# Substitutions in a nanobody against a bacterial PEP-utilising enzyme mobile domain

A lysine on one of the target's helices points its positive charge into the site, among the framework and loop residues of a nanobody. The target is a bacterial PEP-utilising enzyme mobile domain-containing protein, possibly just one domain of it. All structures and binding effects here are computed, not measured.

Target sequence: MKVIAQGYNSFETKKSSEGEVVYLPNPQSVIKLIQSGKLKEHILLVQGGTTTFLSPALTMGAIGVITLSGAPESHLGILSREFQMPCVMTAHLVDSDTRYVTGGDNDAHFGAMISRLQGKRVRLDCSDVEQGKIVELD

Starting nanobody: QVKLEESGGGLVQAGGSLRLSCAASGSLSRFNSMGWFRQAPGKEREFVADIPITGRSTYYADSVKGRFTIYRDNYKNTVYLQMNSLKPEDTAVYYCNASGPRASDSYWGQGTQVTVSS

Folding the sequences together gives this model.
Amino acid sequence: MKVIAQGYNSFETKKSSEGEVVYLPNPQSVIKLIQSGKLKEHILLVQGGTTTFLSPALTMGAIGVITLSGAPESHLGILSREFQMPCVMTAHLVDSDTRYVTGGDNDAHFGAMISRLQGKRVRLDCSDVEQGKIVELD
Amino acid sequence: QVKLEESGGGLVQAGGSLRLSCAASGSLSRFNSMGWFRQAPGKEREFVADIPITGRSTYYADSVKGRFTIYRDNYKNTVYLQMNSLKPEDTAVYYCNASGPRASDSYWGQGTQVTVSS
Repeated sequence: MKVIAQGYNSFETKKSSEGEVVYLPNPQSVIKLIQSGKLKEHILLVQGGTTTFLSPALTMGAIGVITLSGAPESHLGILSREFQMPCVMTAHLVDSDTRYVTGGDNDAHFGAMISRLQGKRVRLDCSDVEQGKIVELD
Repeated sequence: QVKLEESGGGLVQAGGSLRLSCAASGSLSRFNSMGWFRQAPGKEREFVADIPITGRSTYYADSVKGRFTIYRDNYKNTVYLQMNSLKPEDTAVYYCNASGPRASDSYWGQGTQVTVSS
């Protein structure tokens, strides 16, 4: 097991969530996951912390979220605390110097993050007050 | 320009089987996932099955679990839906859908009719 990515912790919690990462690019992807009955088996990966289409998944008991952009005071940050759901925000790979750049071109960074995380089984470690860690499981 | 071509629809008796195919105009690697929706006359389009391009998971609506199997052939850039134990309520136009990594990247085929007779 090793830390493969990290970001801002939305809130400190001993709750540890594990699941296969699924990238959700749009509202339809959330609907598919909910209708499949597999929502609670997955750690949800979304691009932005202001993503509003994830709200139905949160109300239905999503177990964890990773965002590629956004701050803890954003929409998903607020909802994650409201639902007490582990949430690691504006994540980056620990073995890469590439980061989200506000107002910049983030396509390569997003692509690398999605490619590295999608389909991988991970654990969210949100025990530190500021840093959330994404631990790859076998 | 992305193009999706469905095939394999038709008329079949209840209890029978069909396999739908959705061939993409290029590599599947440019998509996040591909899958199937269906729409019966007078009803809303509904989710049937989905397969991410990477990972091990497949997703099914409750109404088709255990009867339908989605799988992909990356070499042929094609996603398949094996439909077994077909019921009259499976009668619909089946649409292939591919989602890209951006929210605006959603692509649809023209649809293929599946009719299951009693």

Numbering runs sequentially along each chain, without an antibody scheme. The lysine is target Lys32, initially met by nanobody Phe37, Phe47, Asp50 and Asn97. Substitutions are always in the nanobody, and each mutant is compared with the baseline, the best design so far.

## 1. Ser99→Gly and Ser106→Thr

These CDR3 substitutions greatly reduce predicted binding. Ser99 grazes target Asn26, Gln28 and Lys32 in the baseline, and Ser106 grazes Gln28. The mutant has no reliable pose, and such light contacts do not explain why.

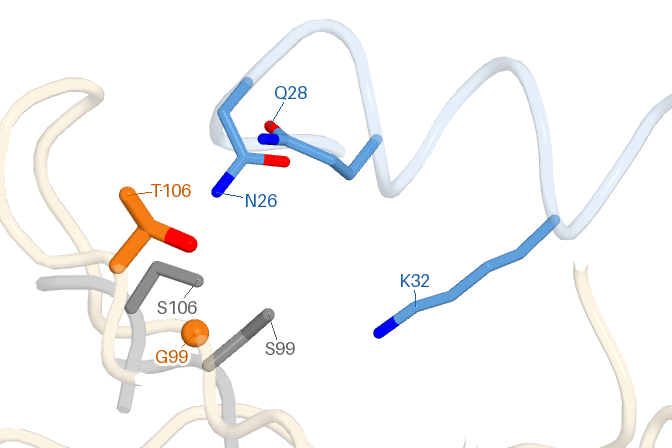
Ser99→Gly and Ser106→Thr near target Asn26, Gln28 and Lys32, with old side chains gray, new ones orange and target residues blue. Dashes in these pictures mark polar contacts in a single prediction; the text counts only contacts that most of the models share.

## 2. Ser33→Thr and Gly100→Ile

With these CDR1 and CDR3 substitutions, the mutant ranks far lower. The original residues only brush target Lys32 and Pro25, respectively. No dependable pose emerges; β-branched replacements may crowd the site or strain the loops.

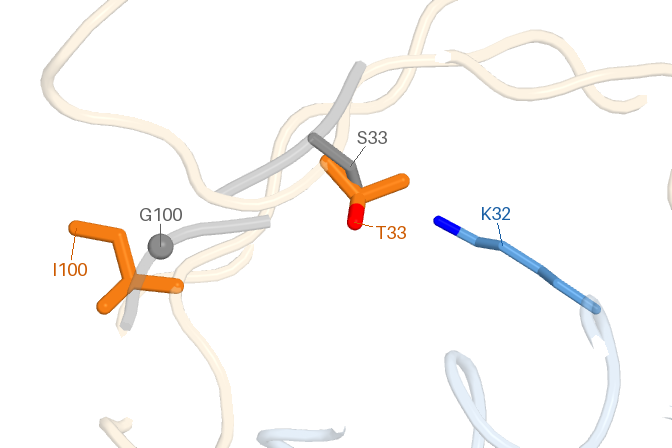
Ser33→Thr and Gly100→Ile near target Lys32, overlaid on the baseline pose.

## 3. Thr54→Ser and Ser57→His

The modelled interface deteriorates sharply with this CDR2 pair. In the baseline, the Thr54 backbone hydrogen-bonds to target Gln118, and Ser57 to target Glu20. The mutant cannot be placed confidently, so the fate of either bond is unknown.

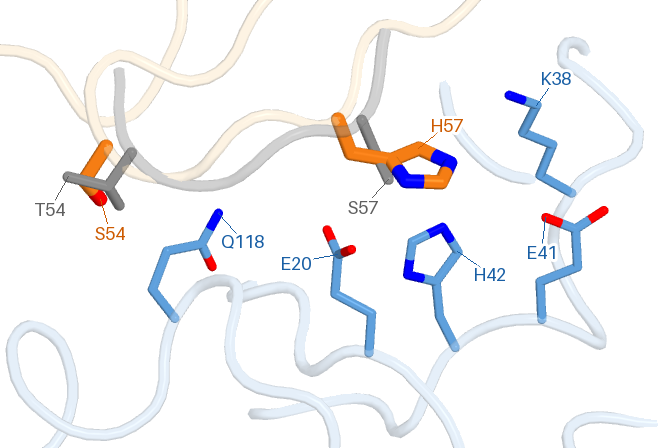
Thr54→Ser and Ser57→His near target Glu20, Lys38 and Gln118.

## 4. Ser99→Asp and Ala103→Pro

Predicted binding is improved by this CDR3 pair. Where serine made only glancing contact, Asp99 hydrogen-bonds to target Asn26 and forms a salt bridge with Lys32, joining Asp50 around that charge. Pro103 remains marginal, near target Pro25, Asn26 and Gln47, but may stiffen the loop. Their contributions cannot be separated, and both enter the baseline.

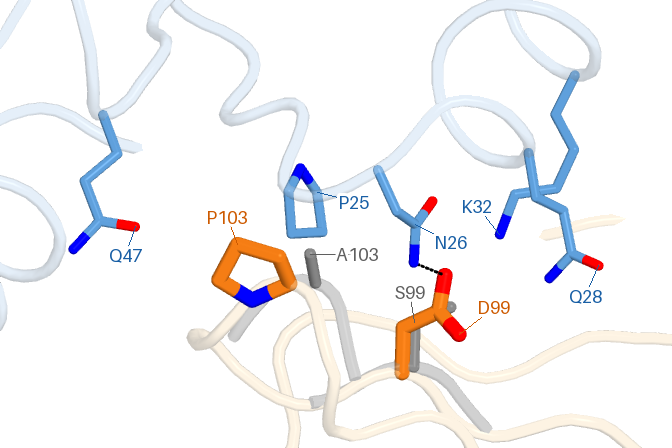
Ser99→Asp and Ala103→Pro near target Pro25, Asn26, Lys32 and Gln47.

## 5. Ser57→Arg and Pro101→Val

This CDR2 and CDR3 mutant underperforms badly in silico. Arg57 trades the hydrogen bond to target Glu20 for a salt bridge with Glu41 and a bond to His42, but approaches the like-charged Lys38. Val101 keeps the backbone bond to target Tyr23. Nanobody Thr54 and Thr58 lose their backbone bonds to Gln118 and Lys38, so repulsion and displacement may outweigh the new pairing.

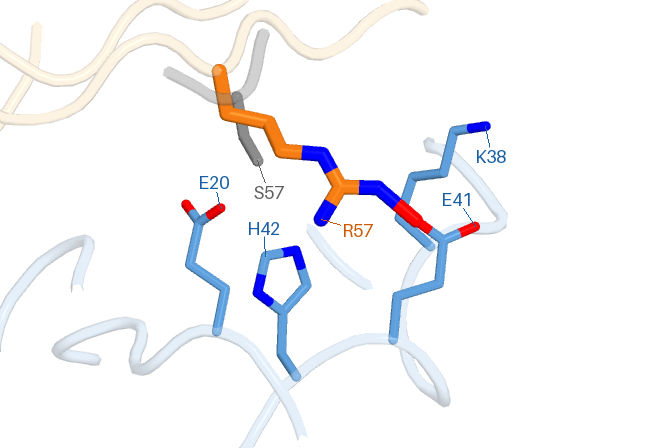
Ser57→Arg among target Glu20, Lys38, Glu41 and His42.

## 6. Asp99→Lys and Ser106→Arg

Together, these CDR3 substitutions are predicted to destabilize the complex severely. They remove the aspartate partner of target Asn26 and Lys32 and replace a serine skimming Gln28. No convincing pose results, plausibly because the added positive charges repel Lys32.

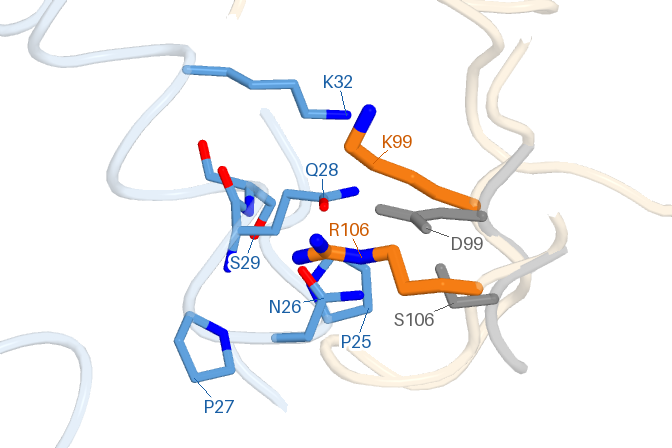
Asp99→Lys and Ser106→Arg near target Asn26, Gln28 and Lys32, overlaid on the baseline pose.

## 7. Asp50→Tyr

This CDR2 substitution alone lowers predicted binding drastically. Asp50 lies against target Lys32 and forms a salt bridge with it, whereas the tyrosine mutant has no reliable pose. Lost charge, added bulk or both could be responsible.

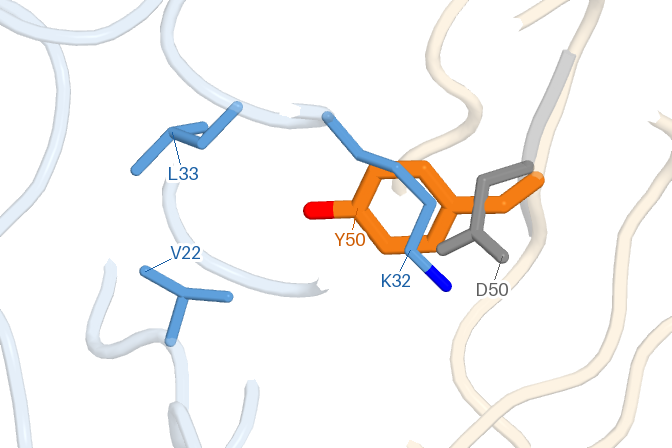
Asp50→Tyr near target Val22, Lys32 and Leu33.

## 8. Gly55→Tyr

Tyrosine at this CDR2 position ranks far below the baseline. Glycine sits lightly beside target Glu20 and Gly119; the ring rests on Gln118 and Gly119, and the pose shifts. Hydrogen bonds from nanobody Asn32, Thr54 and Tyr59 to target Tyr23, Gln118 and His42, respectively, disappear, suggesting there is too little room.

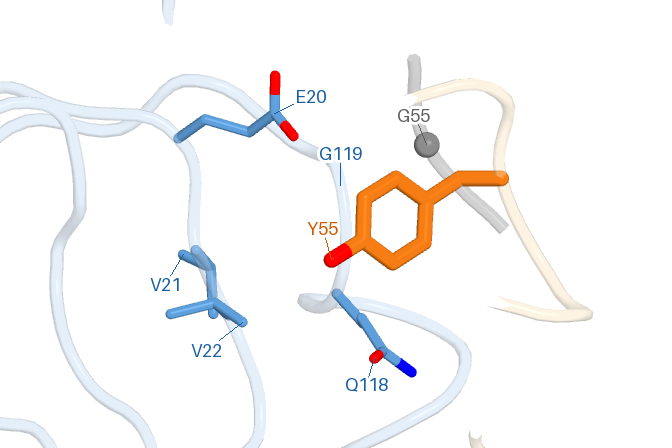
Gly55→Tyr near target Glu20, Gln118 and Gly119.

## 9. Pro101→Tyr

The modelled interface improves with this CDR3 substitution. Tyr101 retains the backbone bond to target Tyr23, lies against helical Gly111 and Ile114, and hydrogen-bonds to Ser115. A hydroxyl-tipped ring seems to suit this partly nonpolar surface. Nanobody Asn32, Thr54 and Ser57 also gain contacts, and Tyr101 is carried forward.

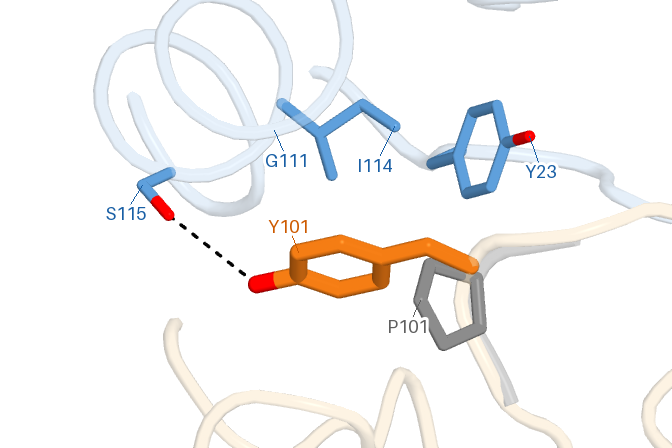
Pro101→Tyr near target Tyr23, Gly111, Ile114 and Ser115.

## 10. Thr58→Ala and Tyr101→Arg

Predicted binding is reduced in this CDR2 and CDR3 mutant. Ala58 preserves the backbone bond to target Lys38. Arg101 still covers target Gly111 and Ile114 and gains a salt bridge with Asp107, but lacks the Ser115 bond. An exposed salt bridge may be poor compensation, although losing the Thr58 side chain could also matter.

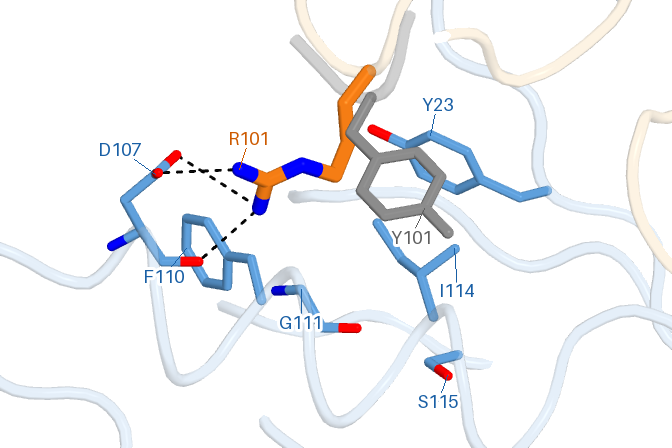
Tyr101→Arg near target Asp107, Ile114 and Ser115.

## 11. Gly55→Asn

This CDR2 mutant ranks much lower. Asn55 presses on target Gly119, which glycine only skirted, and neighbouring Thr54 loses its hydrogen bonds to target Gln118. As with tyrosine, the result suggests that the loop needs glycine's small size or backbone freedom.

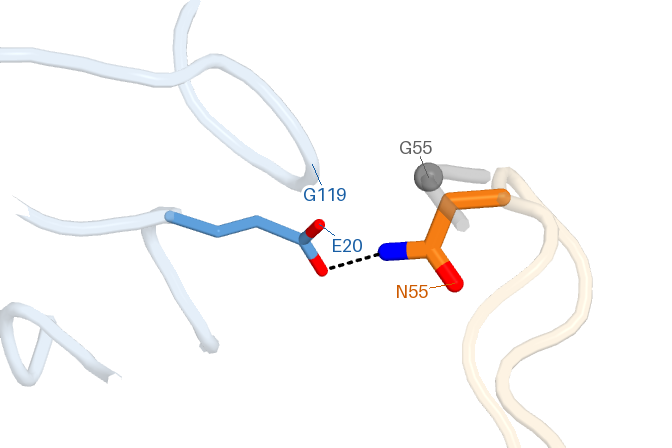
Gly55→Asn near target Glu20 and Gly119.

## 12. Asn32→Ile and Thr54→Leu

This CDR1 and CDR2 pair outperforms the baseline in silico. Nanobody Ile32 gives up asparagine's hydrogen bond to the target Tyr23 backbone but packs against Tyr23 and Gln118. Leu54 keeps its own backbone bond to Gln118, while its side chain exchanges a hydrogen bond for packing on Ser115 and Gln118. Nonpolar burial plausibly outweighs the lost bonds. Neither substitution is tested alone, and both are retained.

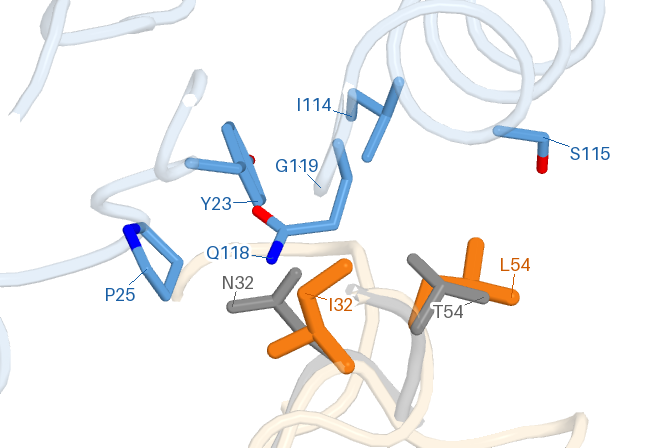
Asn32→Ile and Thr54→Leu near target Tyr23, Ser115 and Gln118.

## 13. Pro52→Leu and Tyr59→Leu

These CDR2 substitutions are predicted to destabilize the complex substantially. Position 52 stays in faint contact with target Gln118. Leu59 still meets target Leu33, Ser36 and Lys38, but loses tyrosine's packing and hydrogen bond with His42. Nanobody Ile32 and Leu54 also lose contacts with Gln118, perhaps because removing proline reshapes the loop.

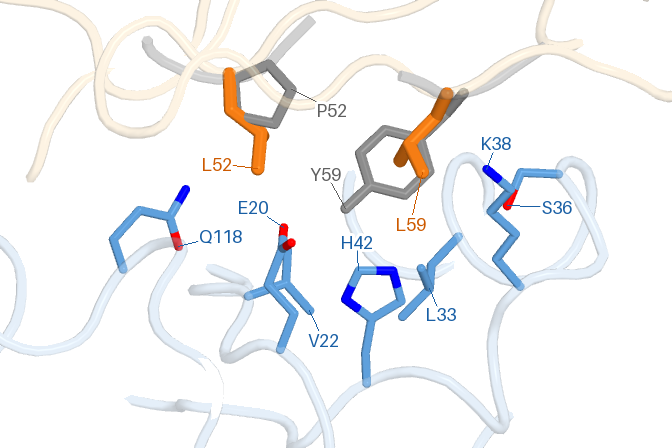
Pro52→Leu and Tyr59→Leu near target Leu33, Lys38, His42 and Gln118.

## 14. Leu54→Tyr and Ser57→Asn

This CDR2 mutant ranks lower. Asn57 keeps the bond to target Glu20 and adds contacts with Lys38 and His42. Tyr54 holds the backbone bond to target Gln118 but loses leucine's packing, and nanobody Ile32 also leaves Gln118. The extra polar contacts apparently fail to offset that loss.

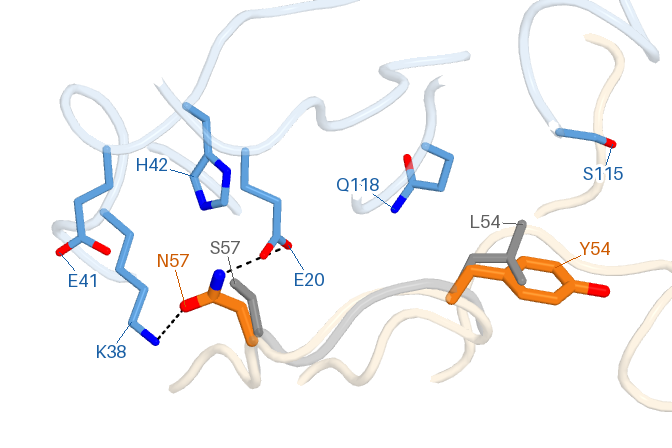
Leu54→Tyr and Ser57→Asn near target Glu20, Lys38, Ser115 and Gln118.

## 15. Tyr59→Lys and Tyr101→His

The modelled interface deteriorates when these CDR2 and CDR3 tyrosines are replaced. Lys59 loses the hydrogen bond to target His42 and the packing on Lys38. His101 keeps the backbone bond to target Tyr23 but no longer engages Ile114 or Ser115. Either loss could contribute, and a regained salt bridge between nanobody Arg102 and target Asp107 does not compensate.

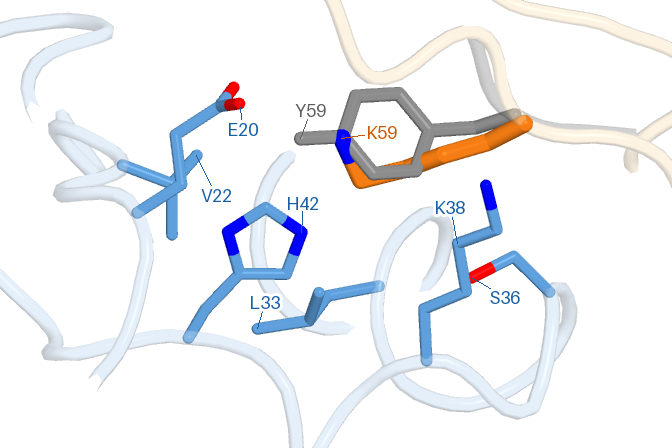
Tyr59→Lys near target Leu33, Ser36, Lys38 and His42.

## 16. Ile32→Phe and Asp99→Glu

Predicted binding falls steeply with this CDR1 and CDR3 pair. Nanobody Phe32 extends the packing to target Pro25, while Tyr101 loses its bond to Ser115. Glu99 hydrogen-bonds to target Asn26 and Gln28 but misses the Lys32 salt bridge, suggesting that the acid's length matters as well as its charge.

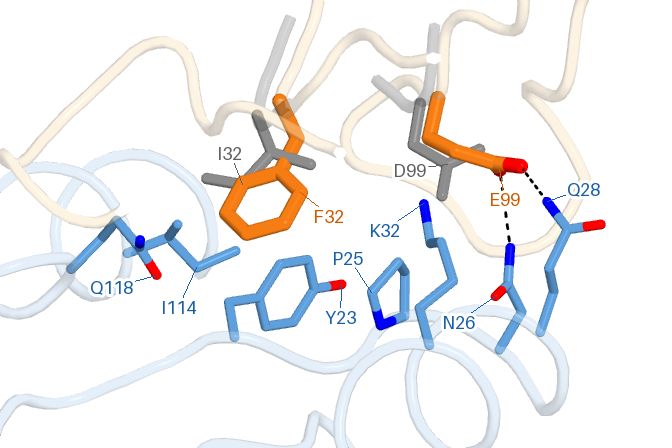
Ile32→Phe and Asp99→Glu near target Pro25, Asn26, Gln28 and Lys32.

## 17. Ile32→Tyr and Leu54→Val

This CDR1 and CDR2 mutant underperforms by a wide margin in silico. Nanobody Tyr32 contacts target Tyr23 and Pro25 but leaves Gln118, and the shorter Val54 keeps Gln118 but misses Ser115. The Tyr101 bond to Ser115 disappears again, hinting that a ring at nanobody position 32 disturbs CDR3.

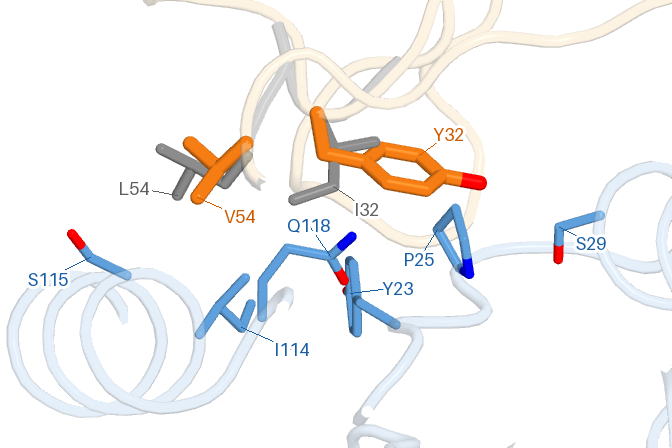
Ile32→Tyr and Leu54→Val near target Tyr23, Pro25, Ser115 and Gln118.

## 18. Tyr59→His and Arg102→Leu

Predicted binding is strongly reduced by this CDR2 and CDR3 pair. His59 preserves tyrosine's contacts except for packing on target His42. Position 102 now only grazes target Asp107, whether arginine or leucine. These small differences do not fully explain the drop.

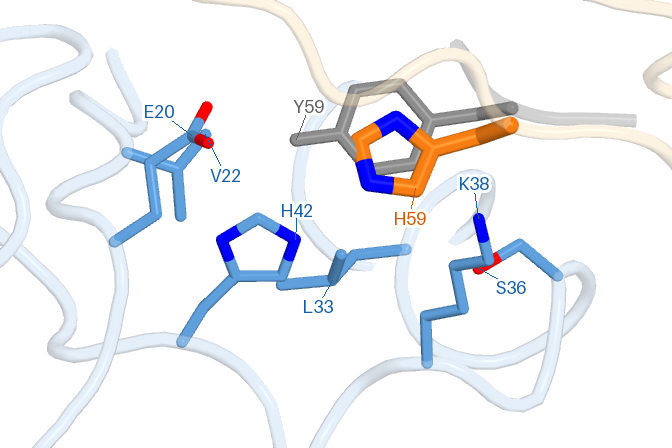
Tyr59→His near target Leu33, Ser36, Lys38 and His42.

## The resulting design

Mutant 12 is the overall best, carrying Asn32→Ile, Thr54→Leu, Ser99→Asp, Pro101→Tyr and Ala103→Pro. It ranks far above the start, with a confidently predicted interface.

Final sequence: QVKLEESGGGLVQAGGSLRLSCAASGSLSRFISMGWFRQAPGKEREFVADIPILGRSTYYADSVKGRFTIYRDNYKNTVYLQMNSLKPEDTAVYYCNADGYRPSDSYWGQGTQVTVSS

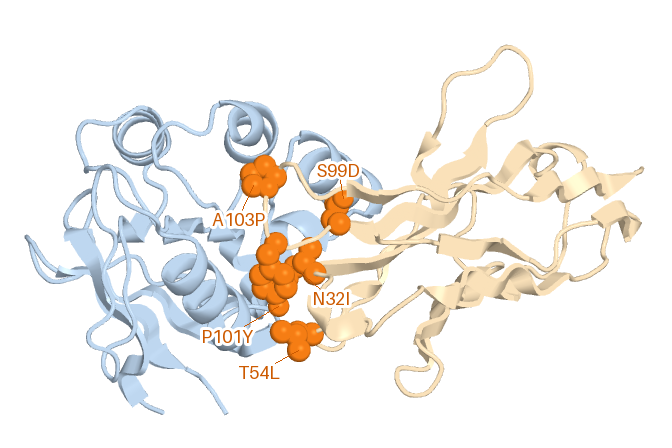
The whole final complex, with the target pale blue, the nanobody pale orange and substituted side chains as orange spheres.

## What the predictions favor

At target Lys32, the predictions favor short acids at nanobody positions 50 and 99, with framework Phe37 and Phe47 packed alongside. Around target Tyr23, Ser115 and Gln118, they favor medium aliphatic side chains, Ile32 and Leu54 together. Tyrosine suits position 101, reaching target Ile114 and Ser115, and position 59, spanning target Leu33, Ser36, Lys38 and His42. Small, polar Ser57 supplies a bond to target Glu20.

The clearest changes to avoid are adding a side chain at Gly55 and putting a bulky, neutral residue in place of Asp50. Paired substitutions argue more tentatively against positive charges near target Lys32 or Lys38, rings at nanobody position 32, and glutamate at 99. Throughout, the predictions favor new contacts that leave the neighbouring packing and backbone hydrogen bonds largely intact.